User: The target is a Toprim domain-containing protein from Bacillaceae, and the binder is a nanobody. What is the site like?

Target: MEVESLPQVLIVEGKQDRKKIEKVLANKEEIICTYGTLSAFALDELIDEYMLFDRDVFIFTDTDDPGKKLRKLLNQELSHAENLFIDPKYRQVEDTPEYVLASILQSANFNVKIDYLKGSERDARN

Starting nanobody: QVQLVESGGGLVQAGGSLRLSCAASGITSSLTAMGWYRQAPGKERELVAGIILVSDSTYYADSVKGRFTISRDNAKNTVYLQMNSLKPEDTAVYYCAARSKKTRTFDYWGQGTQVTVSS

Computed backbone of the complex, before any changes:
């Protein structure tokens, strides 16, 4: 066991997306907000400042047109990144129910708060 | 353009504690991370701990997790390594290192400070 990799990081569009994900997560995770669209220059600055080429990156942007455009740009530069998706019916991460977000995050091996796991939820969907 | 100066090394008995300091001077606005590496005789230099300066995210080698804590003083461009529950295998020269935007590698290194843990 030589050198541990740098800590993982999620990329979301906005502050409300970050807050909602933070609410669901059991562990503190670094979450970068892009605050909407990025120019190629702004993306290069983000990559350098956060050292993204050296980290496990999870792209968790919205499913609306701006979110799709941002995701495409991020994937072009960060080919190693893993993509997380919400069901398109929700359109935005911030509008996605916590138990749905928890399920997505848990499937990507994030630790989520037990209160948001489907087996303990009040929504008995089949 | 950046100088790193370590202090705080020395001789300590197993189970003891030491606090290392690294002061950065020069053109520090381009730095993206600072951290500590160590090298024991006959061994490769290995990461100990680091901090990502934009977010204060910290990371540690598995061998030191729970025992060592990296922190920084926002006002002083100084990074600290608090080393607790020291073991003989922690004996090494400890180097402060810094990474800049442009090189995307750790290009700035201090001179090193010796830490010796006796049993």
């Amino acid at each position: 066991m030589e050198v541990e990799s740098l800590p993982q990081v999620l990329i979301v569009e906005g502050k409300q997306d970050r807050k909602k994900i933070e609410k669901v997560l059991a562990n503190k995770e670094e979450i970068i907000c892009t605050y909407g669209t990025l120019s190629a220059f702004a993306l290069d600055e983000l990559i350098d400042e956060y050292m993204l080429f050296d980290r496990d990156v999870f792209i968790f942007t919205d499913t609306d047109d701006p979110g799709k455009k941002l995701r495409k740009l991020l994937n072009q530069e960060l080919s190693h990144a893993e993509n997380l998706f919400i069901d398109p019916k929700y359109r935005q991460v911030e509008d996605t129910p916590e138990y749905v977000l928890a399920s997505i995050l848990q499937s990507a091996n994030f630790n989520v708060k037990i209160d948001y796991l489907k087996g303990s939820e009040r929504d008995a969907r089949n | 353009q950046v100088q790193l100066v370590e202090s705080g090394g020395g001789l300590v008995q197993a189970g003891g504690s030491l606090r290392l300091s690294c002061a950065a001077s020069g053109i520090t606005s381009s730095l993206t991370a600072m951290g500590w590496y160590r090298q024991a005789p006959g061994k490769e230099r290995e990461l100990v701990a680091g901090i990502i300066l934009v977010s204060d995210s910290t990371y540690y080698a598995d061998s030191v997790k729970g025992r060592f804590t990296i922190s920084r003083d926002n006002a002083k461009n100084t990074v600290y390594l608090q080393m607790n529950s020291l073991k003989p295998e922690d004996t090494a020269v400890y180097y402060c290192a810094a990474r800049s935007k442009k090189t995307r590698t750790f290009d700035y290194w201090g001179q090193g400070t010796q830490v010796t843990v006796s049993s």

Reply: It is largely acidic, with some nonpolar side chains. Target helices supply D44, E45, D48, E49 and Y50, and loops supply E4 through P7, E30, M51, F53, D54 and R55. Numbering is sequential along each chain, with no antibody scheme. All structures and binding outcomes here are predicted by a model, not measured.

User: What does T to K at position 32 in CDR1 do?

Reply: The predicted effect is strongly negative. Binder T32 rests against target M51, whereas the lysine variant cannot be placed reliably, leaving no contacts to explain why. The starting nanobody remains the working design.

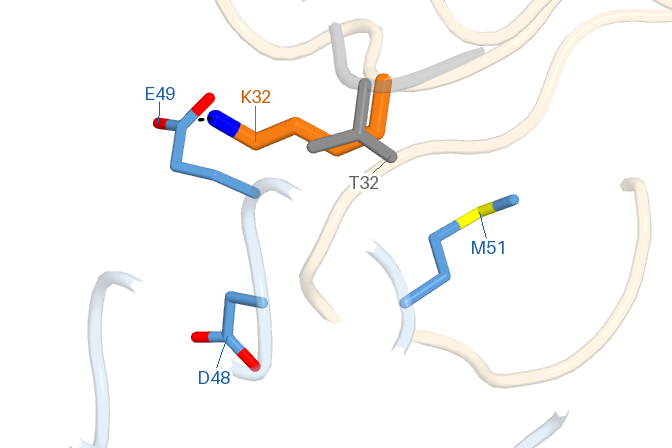
T to K at position 32, with the old side chain gray, the new one orange and target D48, E49 and M51 blue. Throughout, dashed lines are the polar contacts of just the one model drawn; the text goes by what most predictions agree on, which may be fewer bonds.

User: And I to T at position 52 in CDR2?

Reply: This variant is expected to be a much weaker binder and is dropped. Isoleucine lies against target R55, and with threonine the binding arrangement becomes uncertain. A smaller, polar side chain may supply too little packing surface.

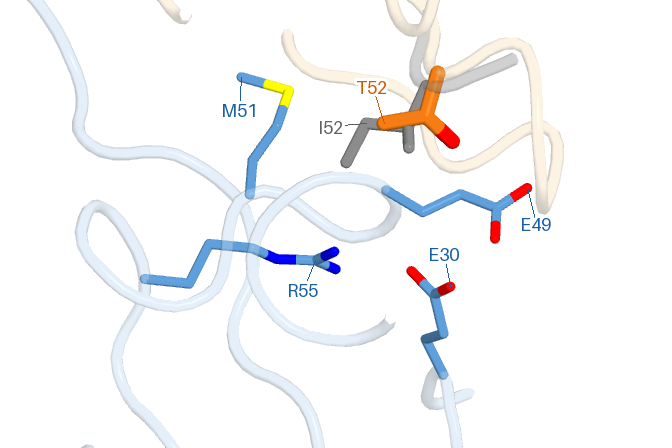
I to T at position 52, overlaid on the earlier pose, with target E30, E49, M51 and R55.

User: What about S to N at position 29, S to T at 57 and S to A at 100 together?

Reply: They come out ahead in the prediction, and all three enter the working design. Binder T57 keeps serine's hydrogen bond to target E30 and adds contact with P7, plausibly through its extra methyl group. Binder I52 also gains target M51, S55 gains Y50, and T32 gains E49. Positions 29 and 100 have no consistent contact before or after, but no single mutation can take the credit.

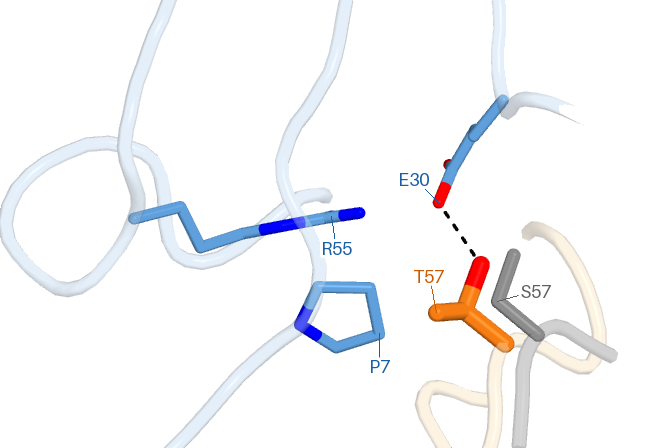
S to T at position 57, with target P7, E30 and R55.

User: How does T to I at position 32 fare?

Reply: It is expected to be a stronger binder and is carried forward. Threonine touches target E49, while isoleucine spans D48 and E49, probably against their carbon portions. Binder K102 gains a backbone hydrogen bond to target D48. The improvement comes even though binder K101 loses salt bridges to E45 and E49, and binder L47 leaves target V3.

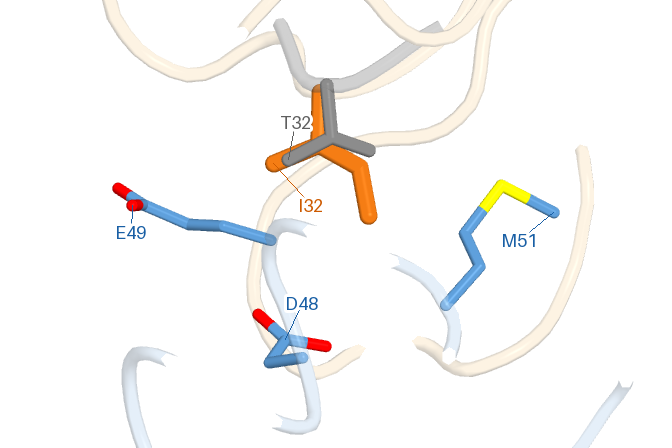
T to I at position 32, with target D48, E49 and M51.

User: What happens with Y to A at position 59 in CDR2?

Reply: The predicted effect is neutral, so tyrosine stays. Its ring contacts target L6. Alanine contacts S5 and L6, and binder I52 also reaches L6, which may offset the missing ring.

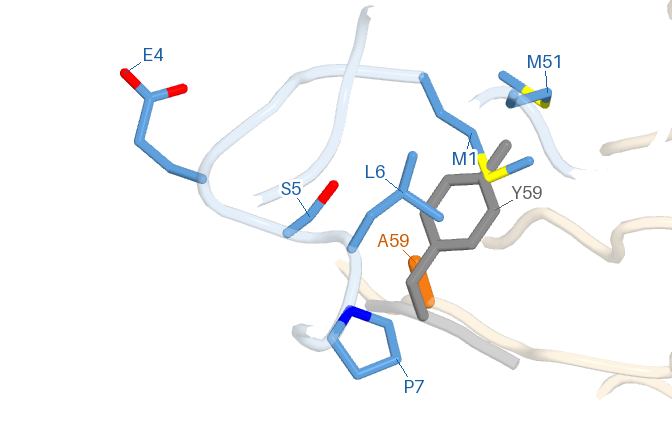
Y to A at position 59, with target S5, L6, P7 and M51.

User: Suppose we combine S to K at position 55, T to S at 57 and R to K at 104?

Reply: That variant comes out far behind in the prediction and is discarded. In the working design, S55 and T57 both hydrogen-bond to target E30 and touch Y50 and P7 respectively, while binder R104 leans on target F53. The variant has no dependable placement, so the contacts cannot show which mutation is responsible.

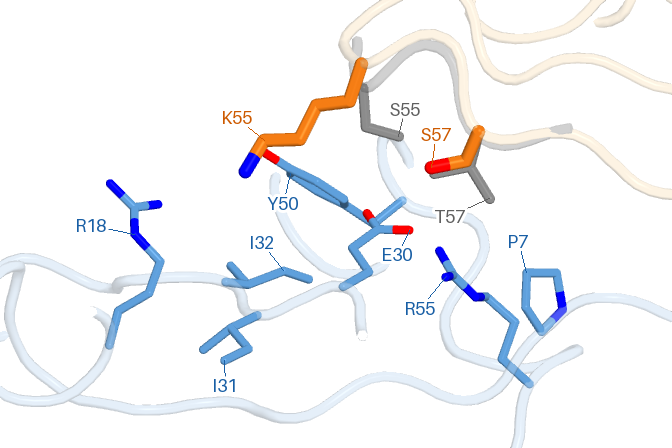
S to K at position 55 and T to S at 57, overlaid on the earlier pose, with target P7, E30, Y50 and R55.

User: What about I to N at position 32?

Reply: The predicted effect is negative, and isoleucine stays. Asparagine trades packing against target D48 for a hydrogen bond to its backbone, and touches E49 and M51. Binder K101 regains its E49 salt bridge, but K102 loses its links to target E45 and D48, and I52 loses target Y50. Those losses may outweigh the new polar contacts.

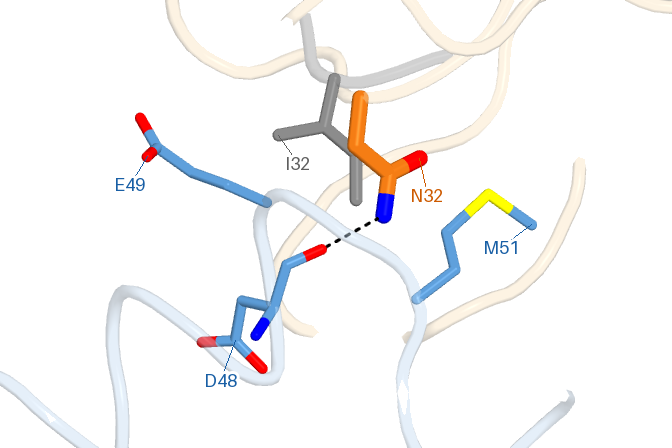
I to N at position 32, with target D48, E49 and M51.

User: And S to Y at position 55?

Reply: A much weaker binder is expected, so serine is retained. It hydrogen-bonds to target E30 while sitting against Y50. With tyrosine, no trustworthy complex emerges; perhaps the ring is too large for that space.

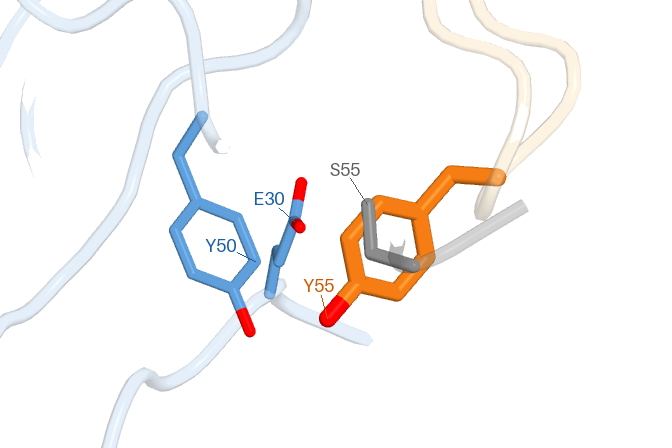
S to Y at position 55, with target E30 and Y50.

User: How about I to K at position 32, T to S at 57 and T to S at 103?

Reply: The combination comes out behind in the prediction and is not kept. Binder K32 forms a salt bridge with target D48 and shifts its packing from E49 to M51. Binder S57 still bonds to E30 but loses P7, which binder Y59 picks up. Position 103 has no lasting contact either way, and binder R104 leaves target F53. The individual effects cannot be separated.

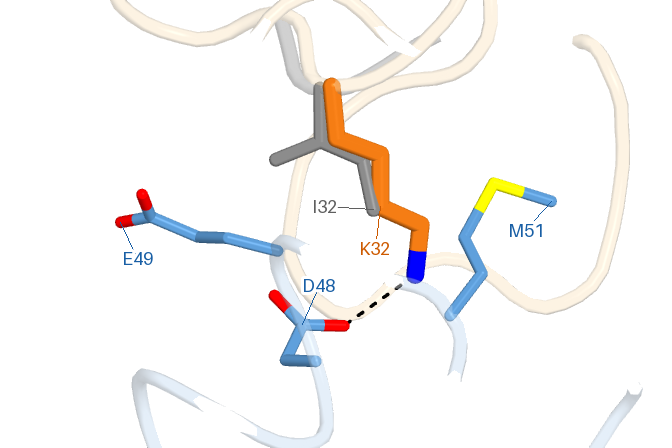
I to K at position 32, with target D48, E49 and M51.

User: What does I to V at position 32 do?

Reply: It comes out about level in the prediction, and the working design keeps isoleucine. Valine holds target E49 but no longer reaches D48, while binder K101 and K102 gain salt bridges to E45 and D48 respectively. A smaller branched, nonpolar residue seems adequate here.

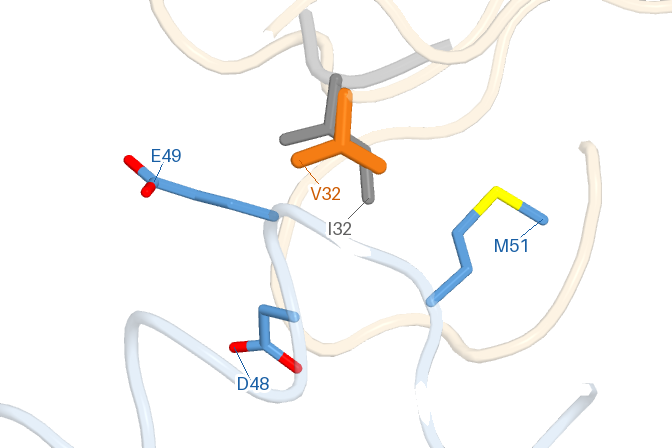
I to V at position 32, with target D48, E49 and M51.

User: And Y to M at position 59?

Reply: This is expected to be a weaker binder and is set aside. Both residues touch target L6, and binder K101 even gains a salt bridge to E45, so the contacts do not explain the decline.

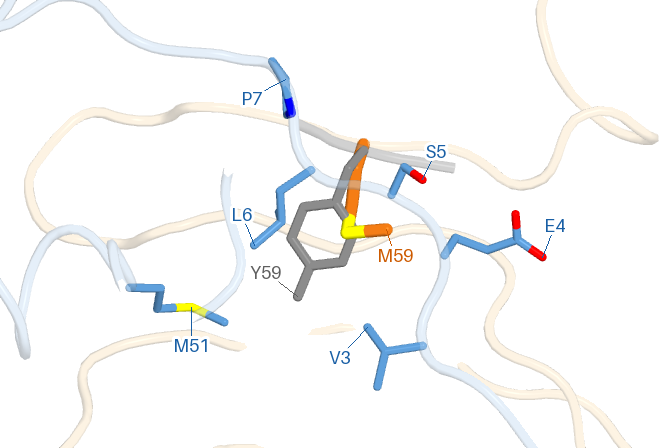
Y to M at position 59, with target S5, L6, P7 and M51.

User: What about Y to W at position 59?

Reply: The predicted effect is positive, and W59 joins the working design. Tryptophan preserves tyrosine's contact with target L6 and extends to M51. Its larger ring system probably helps by covering both nonpolar side chains at once.

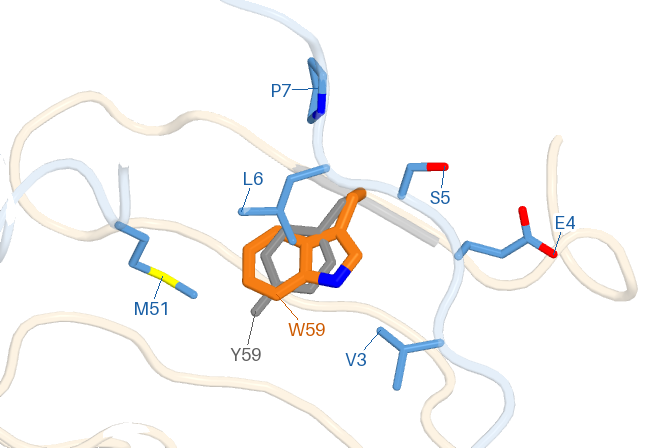
Y to W at position 59, with target S5, L6, P7 and M51.

User: What follows from I to K at position 32, K to Y at 102 and T to S at 103?

Reply: The prediction is essentially unchanged, and none is adopted. Binder K32 again exchanges target E49 for M51 and forms a salt bridge with D48. In CDR3, Y102 gives up lysine's salt bridge to target E45, keeps the backbone hydrogen bond to D48 and adds packing there. Position 103 still has no stable contact, and binder I52 loses target R55.

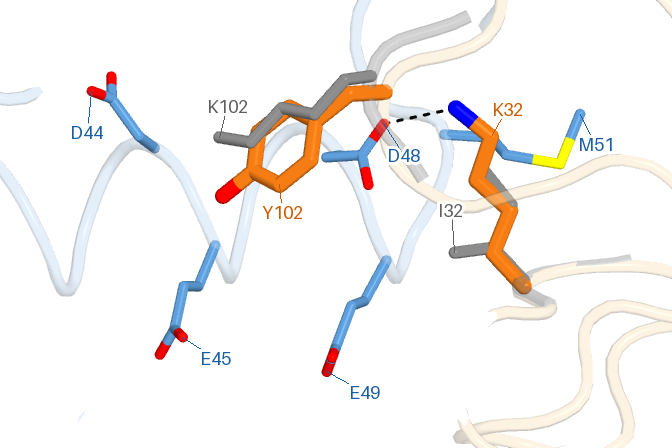
I to K at position 32 and K to Y at 102, with target D44, E45, D48, E49 and M51.

User: And I to K at position 32 alone?

Reply: It comes out far behind in the prediction, so isoleucine remains. Lysine touches target D48 without a salt bridge and loses E49, while binder K102 loses its bridge to E45. Nearby acids evidently do not guarantee that a positive charge helps. The comparison suggests that Y102, S103 or both compensate for K32 in the previous variant.

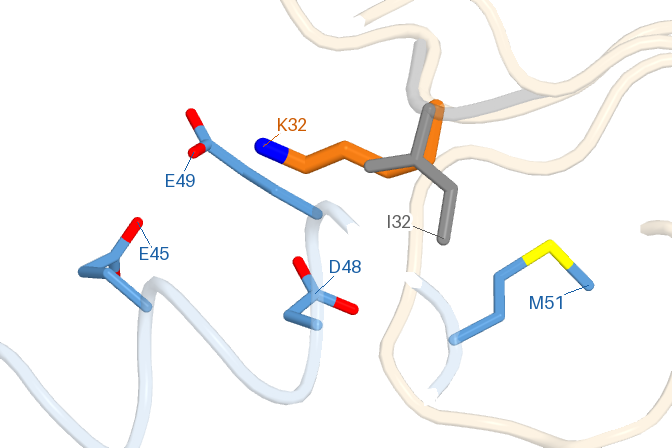
I to K at position 32, with target E45, D48, E49 and M51.

User: How does T to E at position 57 fare?

Reply: The predicted effect is large and negative, and threonine stays. Glutamate still touches target P7 and E30, but replaces the hydrogen bond with a negative charge beside E30, making repulsion a likely cause. Binder I52 and S55 both lose target Y50, although W59 gains P7.

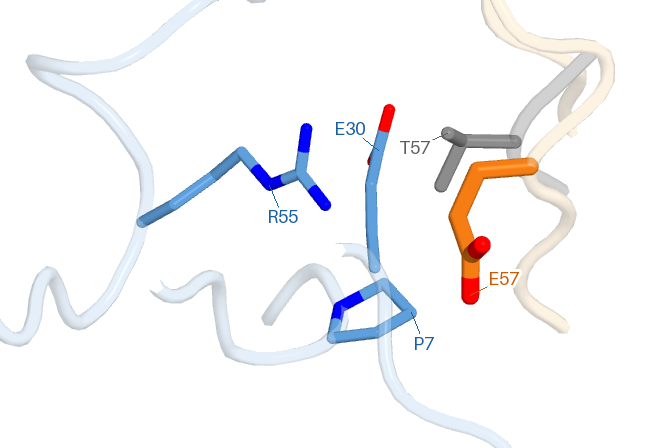
T to E at position 57, with target P7, E30 and R55.

User: What about I to L at position 52, T to S at 57 and K to I at 102?

Reply: This variant is expected to be a much weaker binder and is not kept. Binder L52 retains target Y50 and M51 but loses L6 and R55. Binder S57 keeps only the E30 hydrogen bond, and I102 loses lysine's links to E45 and D48. Elsewhere, binder I32 loses E49 and S55 loses Y50, while W59 gains P7. The losses are widespread, and no one mutation can be blamed.

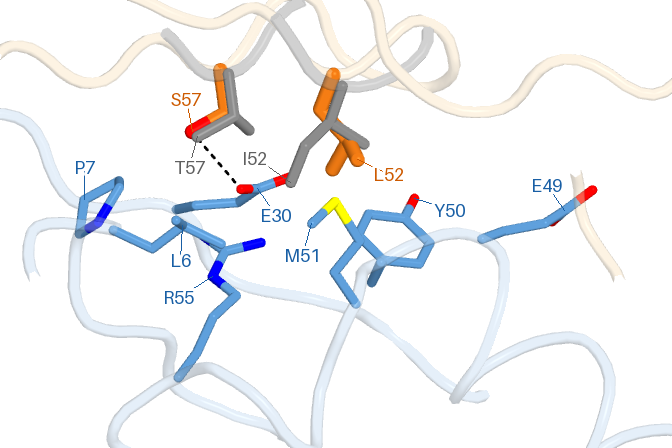
I to L at position 52 and T to S at 57, with target L6, P7, E30, Y50, M51 and R55.

User: Which design is best overall?

Reply: The working design, carrying N29, I32, T57, W59 and A100. It is expected to be a much stronger binder than the starting nanobody, and its interface is modelled with confidence.

Final nanobody: QVQLVESGGGLVQAGGSLRLSCAASGITNSLIAMGWYRQAPGKERELVAGIILVSDTTWYADSVKGRFTISRDNAKNTVYLQMNSLKPEDTAVYYCAARAKKTRTFDYWGQGTQVTVSS

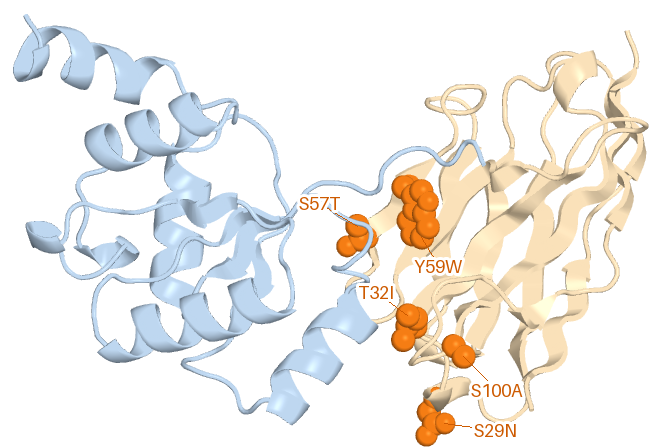
The final complex, with the target pale blue, the binder pale orange and side chains that differ from the start as orange spheres.

User: What does this target want from a binder?

Reply: The predictions favor close packing supported by well-placed polar contacts. At binder position 32, that means isoleucine or valine against target E49. At 52, they favor isoleucine among target L6, Y50, M51 and R55. At 59, tryptophan spanning target L6 and M51 does best, though size alone is no guide, since alanine matches tyrosine and methionine trails it. Small hydroxyl residues, binder S55 and T57, suit target E30.

Binder V54 adds packing against target E49 and Y50, R99 and R104 pair with target D54, and K102 pairs with E45, although none of these is tested alone.

The predictions argue against threonine at 52, bulk at 55, a negative charge at 57, and asparagine or a lone mutation to lysine at 32. Even on this acidic site, they favor a good fit over added positive charge.